The target is uridine phosphorylase from a bacterium of the Terrabacteria group, an enzyme of pyrimidine salvage.

Target sequence: MTYPILEFDSTREAKIEPSKVIRPRDVPEHCVICFFYDVIEKIVSEHKARVIVDRYWEDGPHPIYEIEFEGKRLAFFHPGIGSALSSSLLEEAIAYGCRKFIACGGAGVLVRDVAVGHLIVVSAAVRDEGASYHYLPPAREVTADPAGVQALVSTLDQRNLPYLVGKTWTTDAPYRETPNKIAARKQEGCLTVEMEAAAMMAVSQFRNVSFGQVLYGGDDLSGEEWDNRGWQSRSEIRESLFWLSAQACLGL

Starting sequence of the 66-residue minibinder: DFLDLYLNPEEKKESFLRHKIYKRLMKRYLKENKDSGKTYDQIQMEVLPEMTKEADKEMEEERKRQ

Predicted complex (target, then binder):
Amino acid sequence: MTYPILEFDSTREAKIEPSKVIRPRDVPEHCVICFFYDVIEKIVSEHKARVIVDRYWEDGPHPIYEIEFEGKRLAFFHPGIGSALSSSLLEEAIAYGCRKFIACGGAGVLVRDVAVGHLIVVSAAVRDEGASYHYLPPAREVTADPAGVQALVSTLDQRNLPYLVGKTWTTDAPYRETPNKIAARKQEGCLTVEMEAAAMMAVSQFRNVSFGQVLYGGDDLSGEEWDNRGWQSRSEIRESLFWLSAQACLGL
Amino acid sequence: DFLDLYLNPEEKKESFLRHKIYKRLMKRYLKENKDSGKTYDQIQMEVLPEMTKEADKEMEEERKRQ
Repeated sequence: MTYPILEFDSTREAKIEPSKVIRPRDVPEHCVICFFYDVIEKIVSEHKARVIVDRYWEDGPHPIYEIEFEGKRLAFFHPGIGSALSSSLLEEAIAYGCRKFIACGGAGVLVRDVAVGHLIVVSAAVRDEGASYHYLPPAREVTADPAGVQALVSTLDQRNLPYLVGKTWTTDAPYRETPNKIAARKQEGCLTVEMEAAAMMAVSQFRNVSFGQVLYGGDDLSGEEWDNRGWQSRSEIRESLFWLSAQACLGL
Repeated sequence: DFLDLYLNPEEKKESFLRHKIYKRLMKRYLKENKDSGKTYDQIQMEVLPEMTKEADKEMEEERKRQ
């Protein structure tokens, strides 16, 4: 008998199956998953985003919004924090009818050669979390959807923006990132650490939808002193990442 | 421009230079190591320090010309 997390079950339909408990709606197929709550609020206000799904979990509301972007319909939502919630919210978005996803958010940086301002297009995620093991057989990592990687790289190249294409470490436990774990993840080529990538990639593969993720390596790369420019400059960077992700998403 | 939001002109120049060097080095290293048994990630971890060294040298030389 093994640990429960390693008891992968390949059965396609669960007792509570999203497609059986959620009715499809008239939603756009393109969806941006944005981890920046302040950006979500700003876009909703400034672009008069329409709530197309009004959903609620025990931690509060998780609406899916829609705007028009470059003449096309674009959905977006905040996926919560952590692999368990973010994978569940993605499952629901898929069941409602979204099919093509780009996720954007911040990450901790593990490799000092990654300069401030470099974006990381996720090529794989180390599965140091629980949720992905319910969707894919046990393995050390999940490889990114080539369509998602290509859409992001094409967009970044078109915009003449610097980026790296590389592996991230997905953890359930940011306060247990010990020196030995950090060293091991760096040794296996992880550039960043975050809490959701492996789970979302696993869900997207299980449900056969397109998915890419771009990460911004926030303040961890700053020299020995913190940048005091404040909330406004960080908000503008985060919002620009949303629009870049929206462009990439429409290219899926 | 995304980078203009938080980078001064010198930092922006450095960021583009690093990216140019990165793409060139990755293309070369992947070709040279196609039969080496090294993974993409192993190759990238060799490239990144070389990218930084080359970029630092080029930025220093530019400052001396000014």

The site centers on a target strand, L164 to G166, and the loop leading into it, N160 to Y163. Around these lie a loop spanning V111 to H118 and a helix carrying E236, I237, S240, L241 and L244. The binder meets this surface with an N-terminal loop and two helices. All structures and binding effects described here are computed rather than measured.

The first design is L5W+Y22F+M45G. Binder L5, in the loop, rests on target E236 and I237; Y22, in helix 1, touches target L164 and hydrogen bonds to the V165 backbone; M45, in helix 2, covers target V111 and G189. With these substitutions in place, the target is predicted to be engaged far worse than by the starting design. No reliable pose emerges. Added bulk, a missing hydroxyl and a helix-weakening glycine could each contribute.

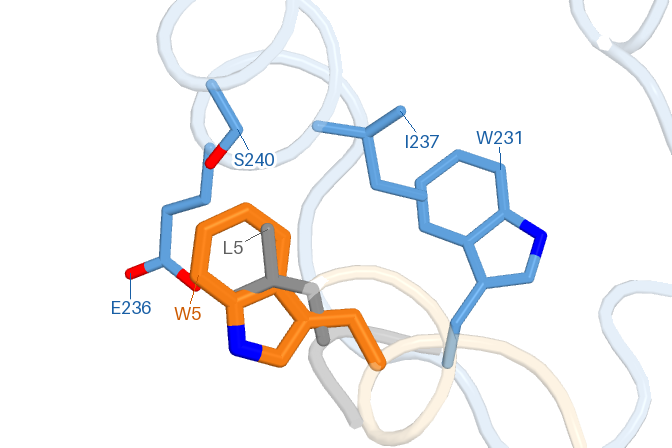
L5W near target W231, E236, I237 and S240, with the old side chain gray, the new one orange and target residues blue. Each close-up shows one of several predicted models, with close polar atoms joined by dashes; the description keeps to bonds found in a majority of the models.

L5Y+D41E+M51F again replaces the leucine on target E236 and I237. In helix 2, D41 forms a salt bridge with target K167, and M51 grazes target D113. The modelled interface is far worse than that of the start. Y5 keeps only target E236, E41 touches target K167 without the salt bridge, and F51 reaches target V116. Binder R18 also loses target D113 and H118, and these losses probably outweigh the new packing.

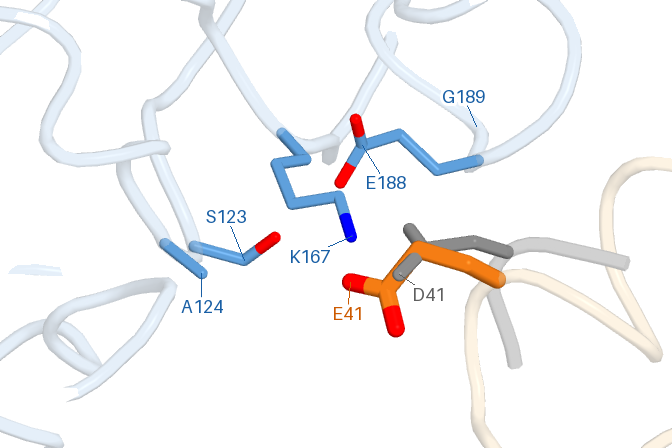
D41E beside target K167, E188 and G189.

Y6R+F16Q replaces two aromatic residues. Loop residue Y6 lies against target V116, G117 and I237 and bonds to the G117 backbone, while F16 in helix 1 covers target N160 and P162. This variant's predicted binding is weaker than that of the start. R6 now touches target E236, and Q16 bonds to the backbone of target N160. These contacts seem a poor exchange for rings lying on a largely nonpolar surface.

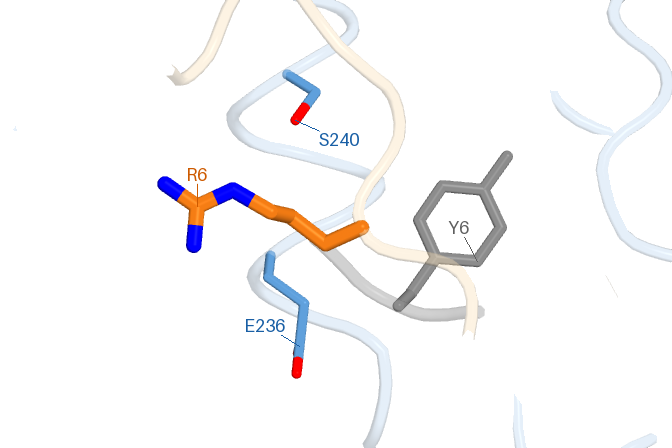
Y6R near target E236 and S240, with the old binder laid onto the new pose.

T52S removes a methyl group from a helix 2 residue that hydrogen bonds to target D113. Assessed against the target, it shows about the same predicted affinity as the start, which remains the best design so far. Serine keeps the bond, suggesting that the hydroxyl is the useful part of this side chain.

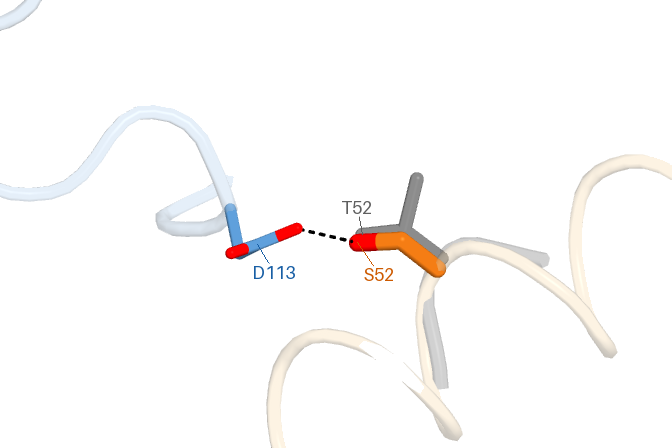
T52S beside target D113.

In Y22F+K23V+Y40M, both original tyrosines, one in each helix, hydrogen bond to the backbone of target V165, and K23 pairs with target D157. In this binder, the substitutions are predicted to reduce binding sharply. The complex cannot be placed with confidence. None of the new side chains can make those polar interactions, which may be what aligns the helices on the target strand.

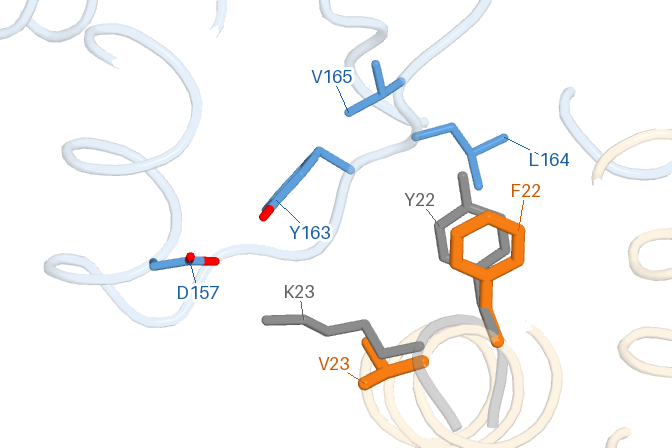
Y22F and K23V with target D157, Y163, L164 and V165.

Y40S+L48Q alters helix 2, where Y40 reaches the backbone of target V165 and L48 sits against target D113 and L164. With this pair in place, modelled engagement is far poorer than at the start, and no dependable pose is found. Serine is probably too short to bridge to the strand, and glutamine puts an amide on a hydrophobic contact; either could be responsible.

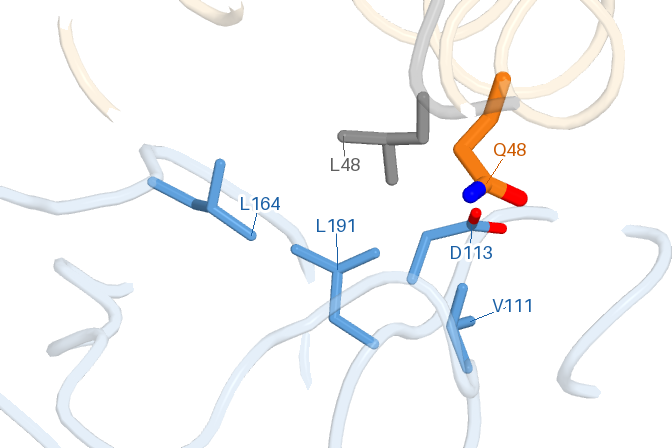
L48Q laid onto the earlier pose, among target V111, D113, L164 and L191.

H19F changes a helix 1 histidine that lies on target P162 and Y163 and bonds to the Y163 backbone. The computed interface is better than that of the start, making this the best design so far. F19 keeps both packing partners, although the hydrogen bond disappears, as does the salt bridge from binder K23 to target D157. A nonpolar ring may suit the proline and tyrosine, and it costs less than histidine to remove from water.

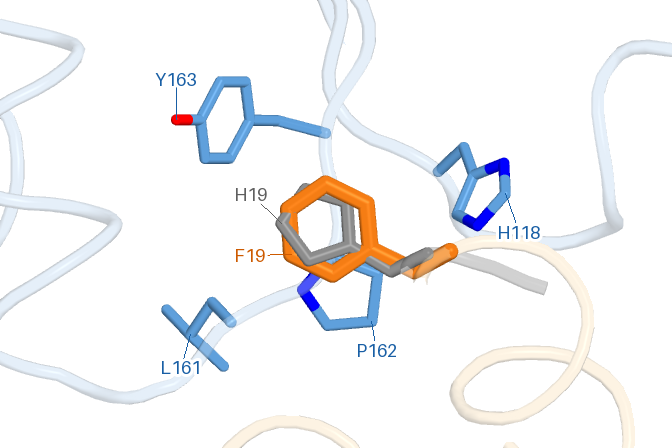
H19F with target H118, L161, P162 and Y163.

On that background, S15A+F16L+F19H changes three helix 1 positions. S15 only brushes target V116, H118 and P162, F16 covers target N160 and P162, and F19 meets target P162 and Y163. Predicted binding is on par with that of the H19F design, which is retained. A15 and L16 make only light contact, while H19 regains its backbone bond. Gains elsewhere, including binder F2 against target L244, may offset the expected cost of restoring histidine, but the effects cannot be separated.

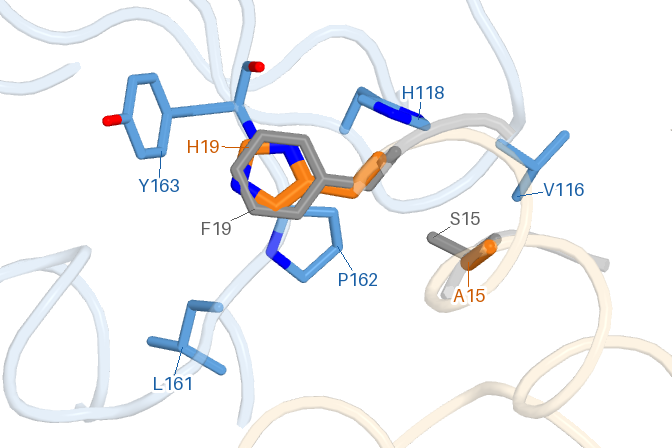
F19H and S15A with target V116, H118, L161, P162 and Y163.

F2E+S15A pairs the lightly engaged S15 with loop residue F2, which nestles among target L119, L161, I237, S240 and L241. The variant shows a gain in predicted affinity over the H19F design, and both substitutions are carried forward. E2 has no stable partner, but the pose shifts: binder L3 moves onto target R159, S240 and L244, and binder L5 onto target L161 and S240. The leucines thus appear to take over part of the surface that phenylalanine vacates. Alanine may also stabilize helix 1, so neither substitution can take sole credit.

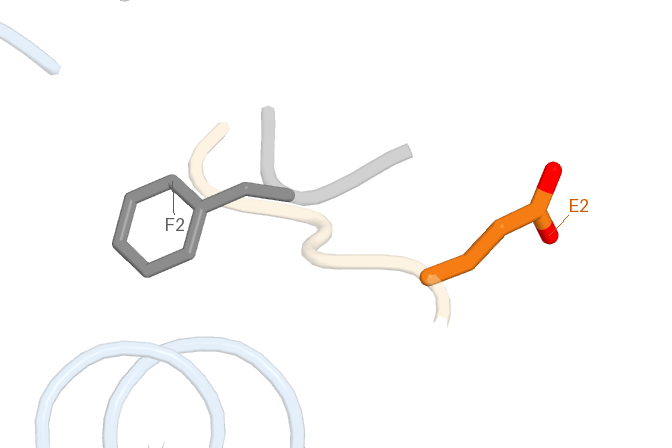
F2E, with the old binder laid onto the new pose.

M45L exchanges the helix 2 methionine on target V111 and G189 for a branched side chain. The substitution is predicted to leave binding essentially unaltered and is not kept. L45 retains only target G189, so the V111 contact seems dispensable when the position stays hydrophobic and similar in size.

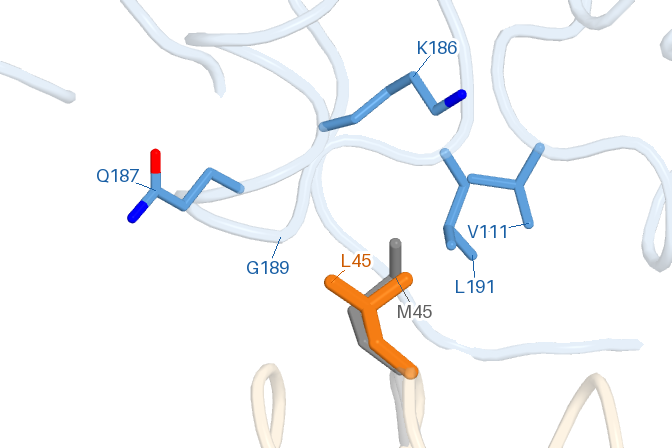
M45L among target V111, K186, Q187, G189 and L191.

F16Y+L48R+M51K alters the ring on target N160 and P162, the leucine on target D113 and L164, and the methionine that skims D113. With these in place, the target is expected to be engaged far worse than by the best design so far. No trustworthy pose results. Although positive charges might seem suited to target D113, arginine probably sacrifices the nonpolar fit against L164, as glutamine may have done earlier.

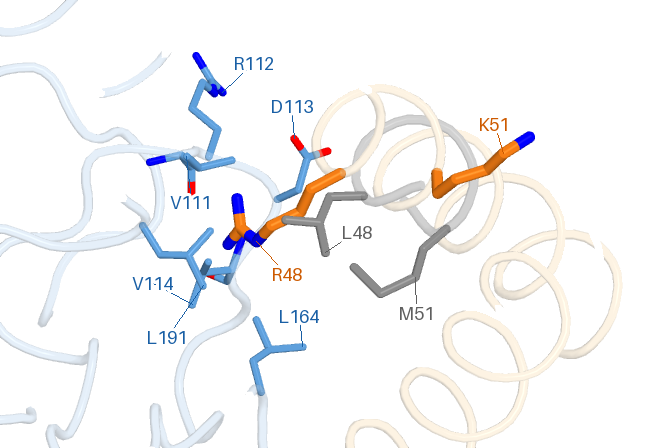
L48R and M51K laid onto the earlier pose, near target R112, D113, V114 and L164.

E11Y+R18Y+M45W introduces three aromatics. In helix 1, E11 touches target V116, and R18 contacts target H118 and bonds to the D113 backbone; M45 lies on target V111 and G189. The predicted interface is far worse than that of the best design so far. Its geometry is too uncertain to show a cause, though rigid rings may fit badly where flexible chains lay.

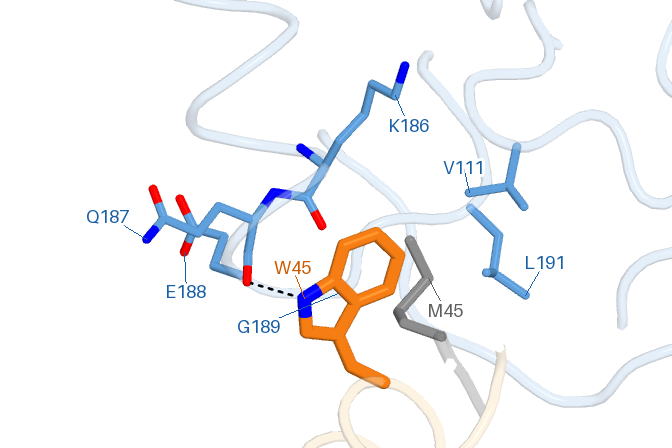
M45W with target V111, K186, Q187, E188, G189 and L191.

Next comes L5A+Y6F+M45N. Binder L5 now touches target L161 and S240, and its backbone bonds to target Y216; Y6 rests on target G117, and M45 on target V111 and G189. This variant's modelled binding is weaker than that of the best design so far. In a shifted pose, F6 finds target Y216 and I237, but A5 has no lasting contact and N45 scarcely reaches the target. Losing two hydrophobic side chains plausibly costs more than the ring recovers.

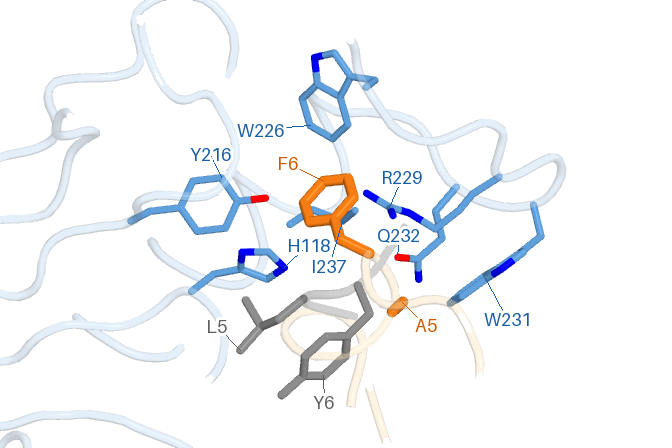
Y6F and L5A with target residues including H118, Y216, W231 and I237.

Y6M+A15Q+F19Y replaces the tyrosine on target G117, the alanine just within reach of target V116, H118 and P162, and the phenylalanine on target L161, P162 and Y163. The result is a loss in predicted affinity relative to the best design so far. The pose moves, Q15 bonds to the backbone of target G117, and Y19 trades target L161 for V116. M6 finds no steady partner, and binder D4 and L5 also lose contacts, so a loosened loop may be the cause.

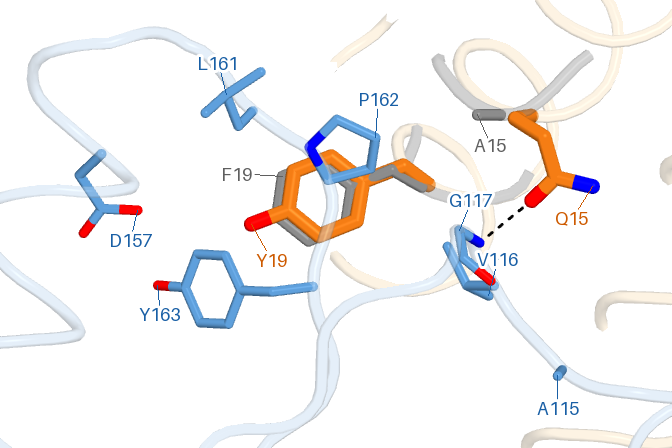
F19Y and A15Q near target V116, G117, L161, P162 and Y163.

L5F+Q44K changes the loop leucine on target L161 and S240 and the helix 2 glutamine bonded to the backbone of target V165. The pair greatly reduces computed binding and leaves no credible pose. Lysine cannot both donate and accept hydrogen bonds as an amide does. Every design with an aromatic at binder position 5 has also fared badly, although always alongside other substitutions.

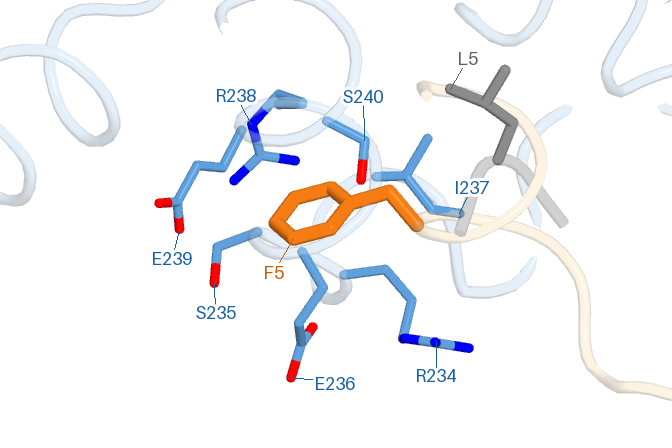
L5F laid onto the earlier pose, beside target residues R234 to S240.

L3Q+L5E makes two loop leucines polar: L3, on target R159, S240 and L244, and L5, on target L161 and S240. With both in place, predicted engagement falls far below that of the best design so far. The pose shifts, neither new residue holds a contact, and the backbone of binder D4 loses its bond to target S240. The leucines most likely serve as the loop's hydrophobic anchors.

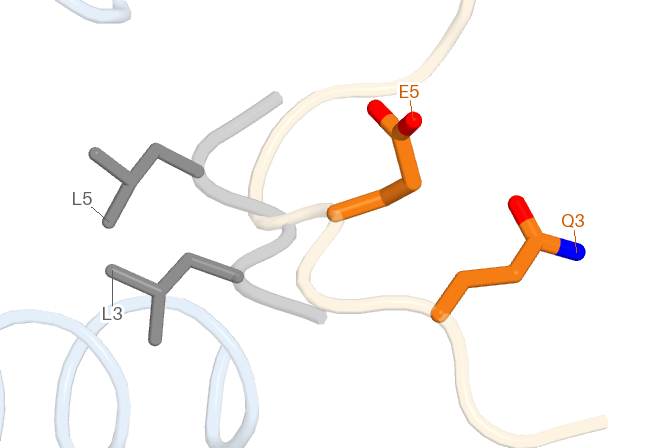
L5E and L3Q, with the old binder laid onto the new pose.

D4N+L7P+T52S alters loop residues D4 and L7, whose backbones bond to target S240 and R234 respectively, and the threonine bonded to target D113. The modelled interface is better than that of the best design so far, and all three are kept. N4 retains its backbone bond and adds a hydrogen bond to target E236, P7 rests on target I237, and S52 bonds to the backbone of target D113 and touches V114. Binder L5 gains target H118, I237 and L241, although binder R18 loses target D113 and H118. Removing a negative charge near target E236 and stiffening the loop with proline may both help. T52S alone was neutral on the starting background, which points tentatively to the loop pair.

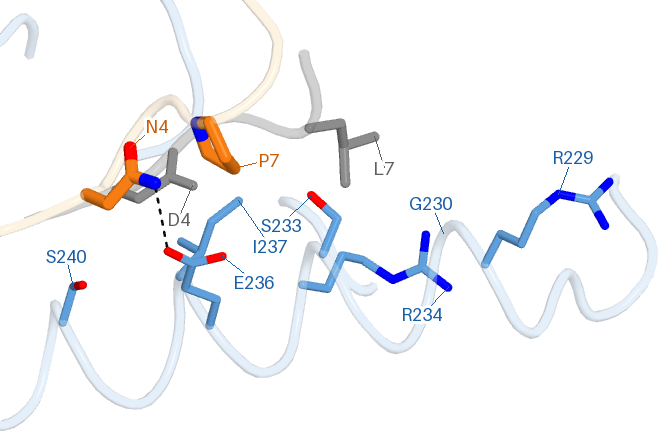
D4N and L7P near target R234, E236, I237 and S240.

The best design overall is therefore F2E+D4N+L7P+S15A+H19F+T52S. Its interface is confidently modelled, and it is predicted to bind far better than the start.

Final sequence: DELNLYPNPEEKKEAFLRFKIYKRLMKRYLKENKDSGKTYDQIQMEVLPEMSKEADKEMEEERKRQ

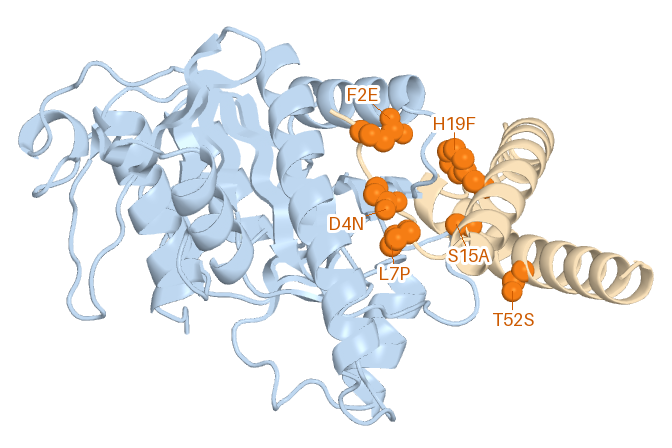
The whole final complex, with the target pale blue, the binder pale orange and side chains that differ from the start as orange spheres.

Against this target, the predictions favor a binder loop anchored by leucines at positions 3 and 5, lying on target L161 and the helix from I237 to L244. They favor tyrosine at binder position 6, against target G117 and H118, and, as a pair, a neutral amide at 4 and proline at 7. Position 2 need not be hydrophobic. In helix 1, phenylalanine at 19 on target P162 and Y163 is the one gain isolated by a single substitution, and it is accompanied by a small residue at 15 and rings at 16 and 22.

In helix 2, the favored design keeps D41 paired with target K167, Q44 bonded to the backbone of target V165, medium-sized hydrophobic residues at 45 and 48, and a small hydroxyl-bearing residue at 52 beside target D113. The evidence on what to avoid comes from combined substitutions and is less certain for any one position. It argues against polar replacements for the loop leucines or L48, aromatics or alanine at 5, glycine, asparagine or tryptophan at 45, and removing several polar links to the target strand and its surroundings at once.